Tuning an antibody Fv against a Chloroflexota DsrE family protein

The starting design was an antibody Fv modelled against a patch of helices and loops on a DsrE family protein from Chloroflexota. All structures and binding outcomes described here came from computation, and none was measured.

Target sequence: MGQVMIHLSRGKEDVERATLAFVVANAGLTAGQDSTILLTLDAVWLATQGYTDGMQASDFAPLSNVISGFIANGGKVWVCGACAKPRAIDASHLIEGATMVGAVAAVEALVGGAQTLSF

Starting design: VH: QVQLVQSGAEVKKPGASVKVSCKASGYISKYDIINWVRQAPGQGLEWMGWIVIAHGFTNYAQKVQGRVTMTADTSTSTAYMDLRSLRSDDTAVYYCARQDADDTGDALDVWGQGTTVTVSS VL: DIVMTQTPLSLSVTPGQPASISCKSSQSLLYKNGETYLYWYLQKPGQPPQLLIYKLSNRASGVPDRFSGSGSGTDFTLKISRVEAEDVGIYYCMQGLGMRRTFGQGTKVEIK

Predicted starting complex, target first:
Amino acid sequence: MGQVMIHLSRGKEDVERATLAFVVANAGLTAGQDSTILLTLDAVWLATQGYTDGMQASDFAPLSNVISGFIANGGKVWVCGACAKPRAIDASHLIEGATMVGAVAAVEALVGGAQTLSF
Amino acid sequence: QVQLVQSGAEVKKPGASVKVSCKASGYISKYDIINWVRQAPGQGLEWMGWIVIAHGFTNYAQKVQGRVTMTADTSTSTAYMDLRSLRSDDTAVYYCARQDADDTGDALDVWGQGTTVTVSS
Amino acid sequence: DIVMTQTPLSLSVTPGQPASISCKSSQSLLYKNGETYLYWYLQKPGQPPQLLIYKLSNRASGVPDRFSGSGSGTDFTLKISRVEAEDVGIYYCMQGLGMRRTFGQGTKVEIK
């Protein structure tokens, strides 16, 4: 079983891109892989409670449903702590199933063989 | 040094609206969160809600939901609180306060001077 | 919303004596990251509130060490080891867990 790490750096400025990143991350789970999505920059907001309410790209499910489905299927949502801090995002603001991480965690996953795709 | 400067006192009739401003002076991040807290005469502090200046993302206290709108202008680092359908029990001092997730962990670390709003017929 | 209940609502203290203020929350303020999201503010007469204690027991910058905060997930205490004249005012606890904030009713501290 391999590891997939999807990197997403855009949030509400590109709802379709954000949605597709989560769809691809979930496809990793469907393919029997360990799957993590790493949120950086403004994408870190996507993991805050209530932020994705009303966000929906054409022809996709609501983003909040896509995210919660990914987590329910065993997907990991990692939030860049260095990006969250200057945005006044505290760990208690995060949705259930999301985790604040530092750069070391991402580097360890890559060194451990995680394959990545960036959005 | 960061300061929050609020607009001046307001006298309003029941049924009117009031809009209070809170301008950050000094260096402040556009991602800082501005909270609004009010205090009726002789009463305690009541949290009303907060807004992220950069995104306009808001969270309101349950008791004022439906009557309050918080907005922000990132170009001027100014937050606004608009309270509608005023009643006499909305008479209070309205404070803005900065929330920073750094060392103080979501504490309200900088407060404005307060804006007195009086609602009387 | 999390309800915060303070006791007593008023406290008269002889100068130099200790004071203790209790705050209780309707649910735990201890989050899975090990932090407790409990805050204390002092509002001196005629002034805006000022931060005293953040995340249960941490003193804000410039706050004298005679102030200390402690507690569990739902029961919290602010202690002043020796009350001074400049400590008069109204003390508020606040919960800061998640997206919303709530204050206790306040405790007025006076000098006898």

Residues are numbered sequentially along each chain, not by an antibody scheme. Heavy-chain Val52, His55 and Phe57 gathered around target Trp45, while heavy-chain Ile33 and Ala101 lay against target Ala88. The light chain and heavy-chain Asp106 met the target stretch from Asp90 to His93, largely through polar contacts. Each candidate was built on the best design so far, called the baseline, and compared with it.

Heavy-chain Asp106Asn, in CDR-H3, was predicted to strengthen binding. The aspartate had hydrogen-bonded to target His93 but sat close to the negative charge of target Asp90. Asparagine, similar in shape but neutral, kept that bond and added one to target Ser92. Relief of the repulsion and the added bond probably both contributed, and this candidate became the baseline.

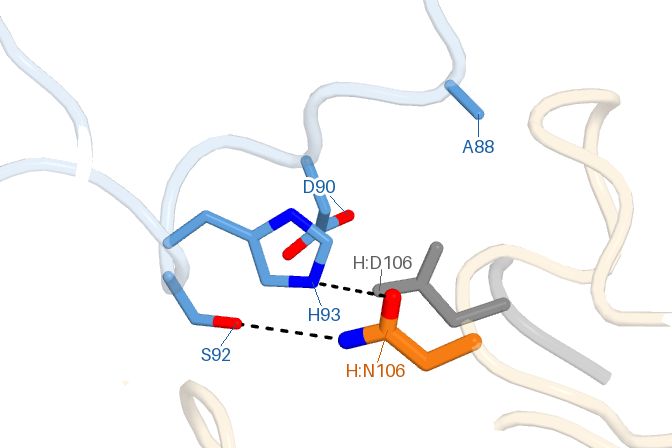
Heavy-chain Asp106Asn beside target Asp90, Ser92 and His93, with the old side chain gray, the new one orange and target residues blue. The close-ups each come from a single predicted structure, whose polar contacts are dashed; the discussion ignores those that don't recur across predictions.

Heavy-chain Tyr31Met with light-chain Tyr37Ile was expected to be a far weaker binder and was dropped. Heavy-chain Tyr31 had hydrogen-bonded to target Asp42 and rested on Pro86 and Arg87, while light-chain Tyr37 had bonded to target Asp90 and lain against Ser92. Neither replacement offered a ring or a hydroxyl, which may explain the loss, but the model could not place this candidate reliably.

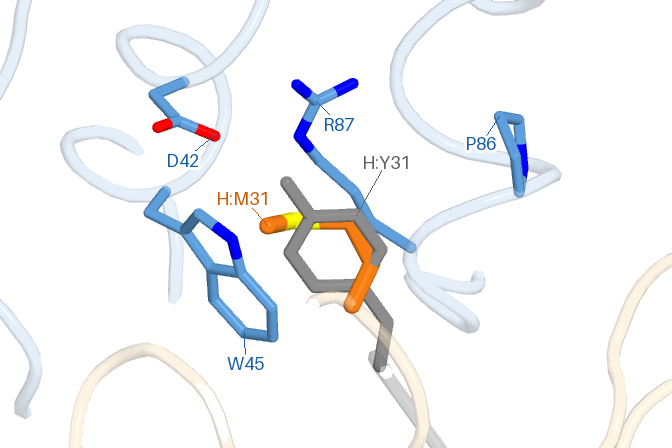
Heavy-chain Tyr31Met with target Asp42, Pro86 and Arg87.

Heavy-chain His55Asn, in CDR-H2, increased predicted affinity and was carried forward. Histidine had packed against target Trp45 and hydrogen-bonded to it, whereas the smaller asparagine only grazed target Lys12, Trp45 and Tyr51. The contacts did not explain the gain.

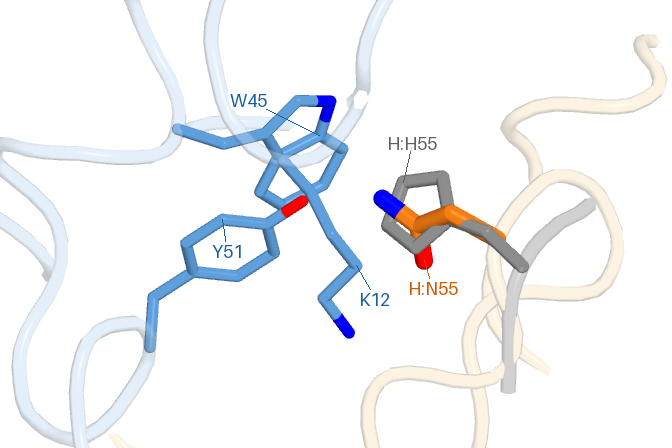
Heavy-chain His55Asn with target Lys12, Trp45 and Tyr51.

With heavy-chain Phe57Ser and light-chain Lys55His, the design was much less likely to bind, by the model, so the baseline stood. The phenylalanine had covered target Trp45, Gly50 and Tyr51, and serine reached only Tyr51. The lysine had been in marginal contact with target Asp90, and histidine made no lasting contact. Heavy-chain Tyr31 gained a hydrogen bond to target Arg87, evidently too little to compensate. Lost aromatic packing seemed the likelier cause, though neither change was tested alone.

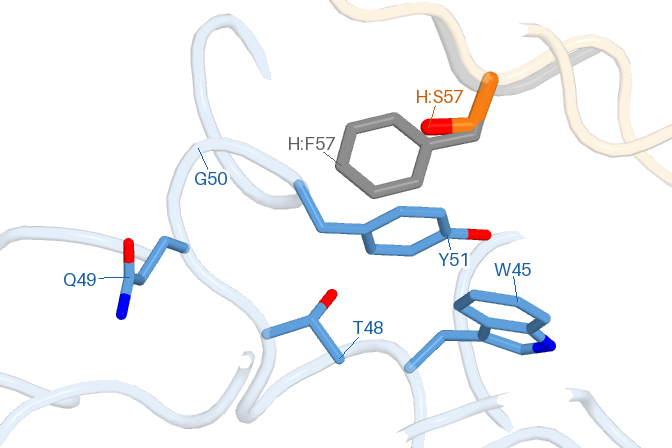
Heavy-chain Phe57Ser with target Trp45, Gly50 and Tyr51.

Heavy-chain Ala54Asp, Ala101Ser and Thr104Ser, together with light-chain Ala60Val, were expected to help, and all four were kept. Heavy-chain Ala101 had touched target Pro86 and Ala88, and serine retained only Ala88. The new heavy-chain Asp54 sat near target Asp42, normally an unfavorable pairing of charges. The other two positions had no stable target contact before or after. Nothing in these contacts accounted for the improvement.

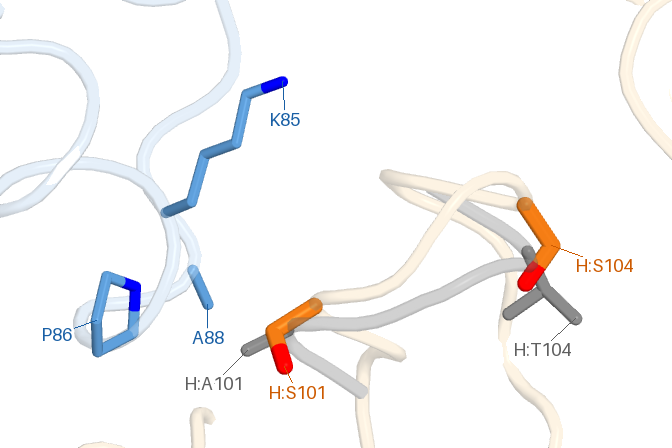
Heavy-chain Ala101Ser and Thr104Ser with target Lys85, Pro86 and Ala88.

Heavy-chain Ile33Leu plus Asn106Thr decreased predicted affinity and was discarded. Isoleucine had packed against target Ala88, while the differently branched leucine merely brushed Arg87 and Ala88. Threonine stayed against target Asp90 but lacked asparagine's hydrogen bonds to Ser92 and His93, perhaps because its hydroxyl could not reach as far as the amide. Either loss could have been responsible.

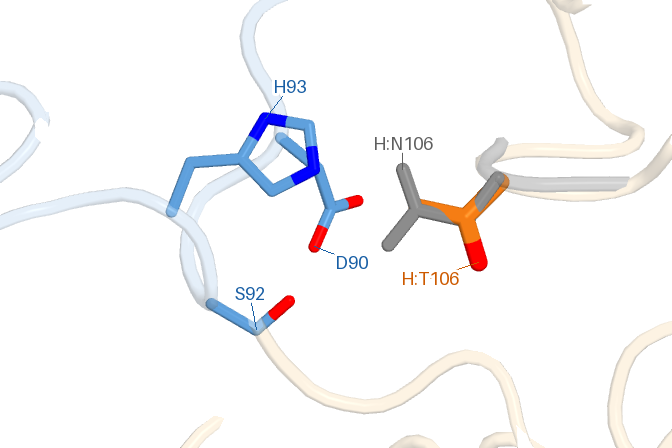
Heavy-chain Asn106Thr with target Asp90, Ser92 and His93.

Light-chain Met99Ser, in CDR-L3, was predicted to weaken binding, so methionine stayed. Its long, flexible side chain had spanned target Gln49 and His93, and serine touched only His93. This suggested that the position needed enough length to bridge the two parts of the site.

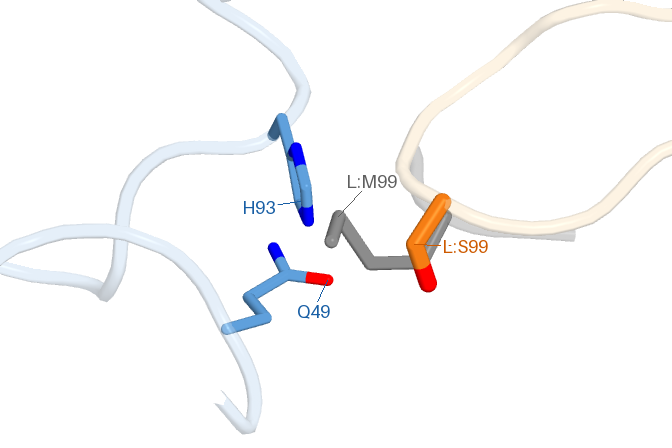
Light-chain Met99Ser with target Gln49 and His93.

Heavy-chain Phe57Trp was expected to hurt and was not adopted. Like phenylalanine, tryptophan lay against target Trp45 and Tyr51, but it exchanged Gly50 for Thr48 and Gln49. The larger ring may have fitted this surface less well despite reaching more of it.

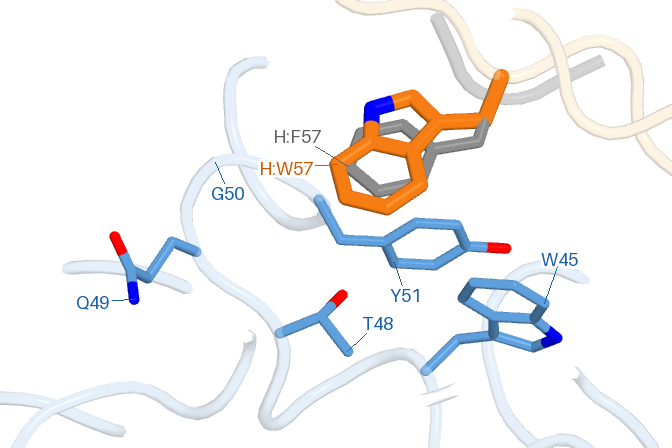
Heavy-chain Phe57Trp with target Trp45, Thr48, Gln49, Gly50 and Tyr51.

Heavy-chain Val52Tyr with light-chain Tyr37His was less likely to bind, by the model, and the baseline held. The new tyrosine kept valine's contact with target Trp45, reached Ala88 and hydrogen-bonded to His93. The histidine, however, lost the bond that light-chain Tyr37 had made to target Asp90 and only skimmed Asp90 and Ser92.

The surroundings shifted too. Heavy-chain Trp50 and Asn55 settled against target His93 and Trp45 respectively, light-chain Lys32 bonded to the backbone of target Ala98, and heavy-chain Asp54 no longer sat close to target Asp42. Meanwhile, light-chain Gly98 lost a backbone hydrogen bond to target His93. The light-chain losses may have outweighed the gains, or the bulky tyrosine may have disturbed the fit.

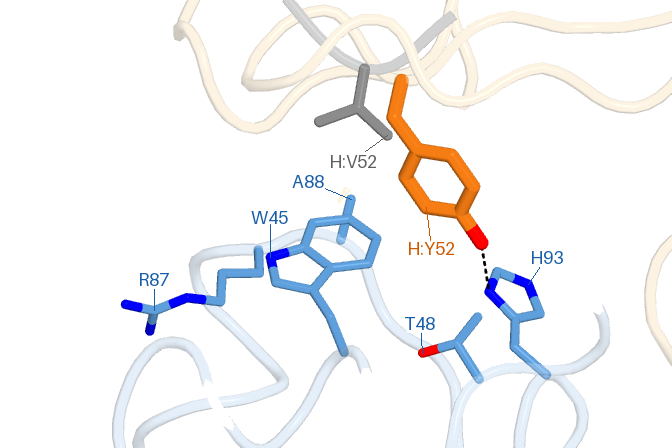
Heavy-chain Val52Tyr with target Trp45, Ala88 and His93.

Pairing heavy-chain Phe57Trp with light-chain Tyr31Phe lowered predicted affinity, and neither was kept. Here tryptophan held all of phenylalanine's contacts and added target Thr48 and Gln49. Light-chain Phe31 still rested on target Ala91 and Ser92, but without the hydroxyl it lost the hydrogen bond to the Ala91 backbone. Since tryptophan alone had already been unfavorable, the cost of that bond remained unclear.

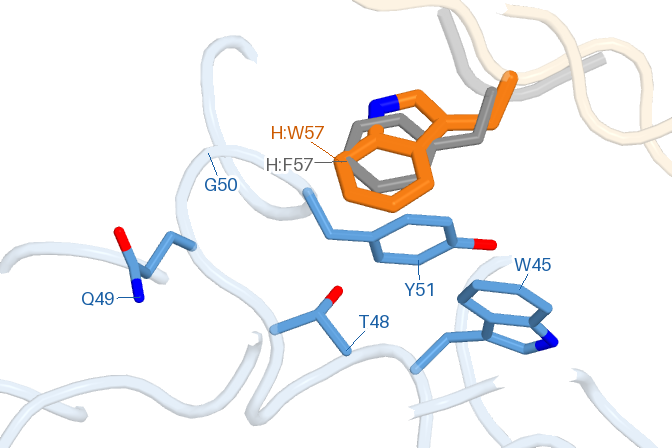
Heavy-chain Phe57Trp among target Trp45, Thr48, Gln49, Gly50 and Tyr51.

Heavy-chain Val52Ile with light-chain Gly98Gln was predicted to weaken binding greatly and was rejected. Valine had sat against target Trp45, and the glycine backbone had hydrogen-bonded to target Ser92 and His93. No dependable pose emerged, so the new contacts were unknown. A side chain in place of glycine could have crowded that close approach or reshaped the loop, though the larger isoleucine might also have contributed.

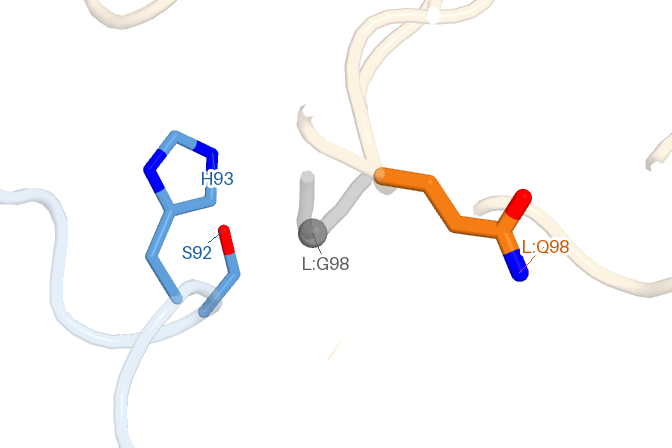
Light-chain Gly98Gln with target Ser92 and His93.

The candidate carrying heavy-chain Ser29Pro and light-chain Arg101Ser was expected to be a stronger binder and became the baseline. The old residues had lightly touched target Pro86 and His93 respectively, and neither replacement held a contact. Heavy-chain Asn106 also lost its packing against target Asp90 and its bond to Ser92. Proline might have stiffened CDR-H1, but the contacts themselves gave no reason for the gain.

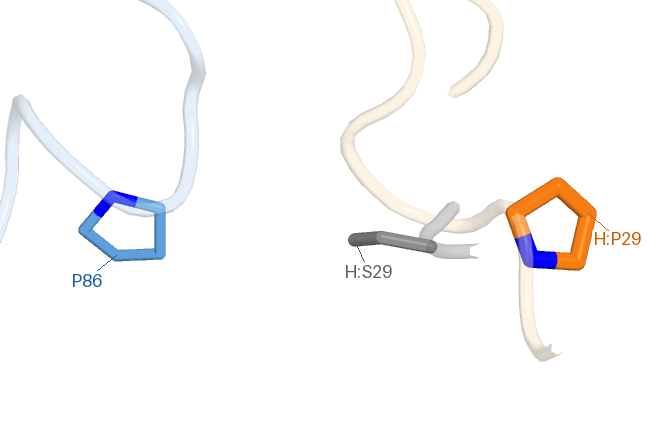
Heavy-chain Ser29Pro with target Pro86.

Heavy-chain Asp100Ser and Asp103Glu left predicted affinity about the same and were not carried forward. Position 100 grazed target Ala88 with either side chain, position 103 lost a faint contact with target Lys85, and heavy-chain Asn106 regained its contacts with target Asp90 and Ser92. The result was consistent with both changes lying at the fringe of the interface.

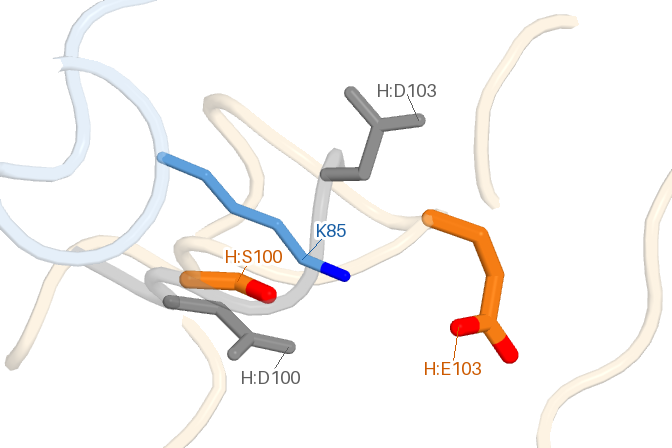
Heavy-chain Asp100Ser and Asp103Glu with target Lys85.

Heavy-chain Phe57Glu and Asp103Glu, combined with light-chain Asn33Val and Tyr37Lys, were expected to hurt badly and were set aside. The model found no trustworthy arrangement for the complex. Heavy-chain Asp103 and light-chain Asn33 had only brushed target Lys85 and Ala91. Suspicion therefore fell on the two rings replaced by charged side chains: heavy-chain Phe57, which had covered target Trp45, Gly50 and Tyr51, and light-chain Tyr37, which had engaged target Asp90 and Ser92.

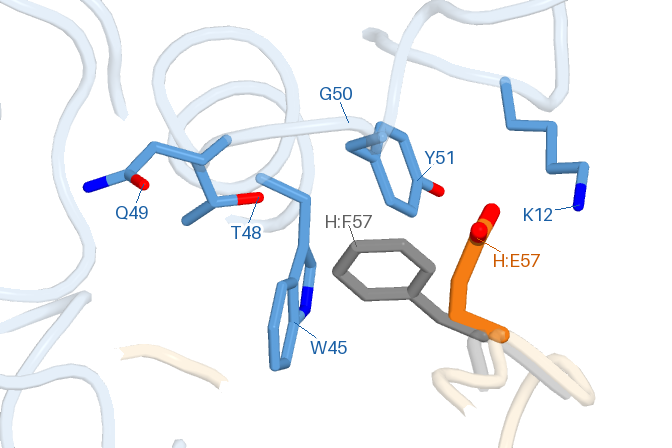
Heavy-chain Phe57Glu laid onto the earlier design's pose, with target Trp45, Gly50 and Tyr51.

The best design overall carried heavy-chain Ser29Pro, Ala54Asp, His55Asn, Ala101Ser, Thr104Ser and Asp106Asn, plus light-chain Ala60Val and Arg101Ser. It was expected to be a far stronger binder than the start, and its interface was modelled with confidence.

Final design: VH: QVQLVQSGAEVKKPGASVKVSCKASGYIPKYDIINWVRQAPGQGLEWMGWIVIDNGFTNYAQKVQGRVTMTADTSTSTAYMDLRSLRSDDTAVYYCARQDSDDSGNALDVWGQGTTVTVSS VL: DIVMTQTPLSLSVTPGQPASISCKSSQSLLYKNGETYLYWYLQKPGQPPQLLIYKLSNRVSGVPDRFSGSGSGTDFTLKISRVEAEDVGIYYCMQGLGMRSTFGQGTKVEIK

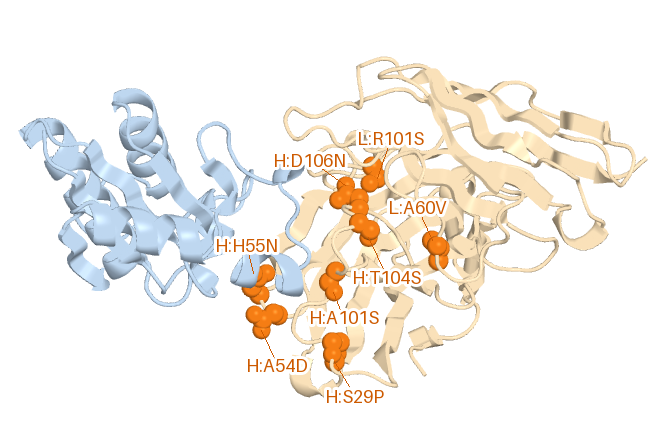
The whole final complex, with the target pale blue, the binder pale orange and side chains that differ from the start as orange spheres.

On the target's Trp45, Gly50 and Tyr51 surface, the predictions favored phenylalanine at heavy-chain 57, with a compact valine at heavy-chain 52 and asparagine rather than histidine at heavy-chain 55. Heavy-chain Tyr31, Ile33 and Ser101 covered target Pro86 to Ala88. Along target Asp90 to His93, they favored a neutral amide at heavy-chain 106 and a long side chain at light-chain 99 that also reached target Gln49. The best design also retained hydrogen-bonding tyrosines at light-chain 31 and 37, the backbone bond from light-chain Gly98, and a salt bridge from light-chain Lys55 to target Asp90.

The clearest things to avoid, by the model, were a negative charge beside target Asp90, tryptophan at heavy-chain 57 and a short serine at light-chain 99. Removing the ring at heavy-chain 57, replacing the interface tyrosines, and enlarging heavy-chain 52 or light-chain 98 also looked unfavorable, although those were only tested alongside other changes.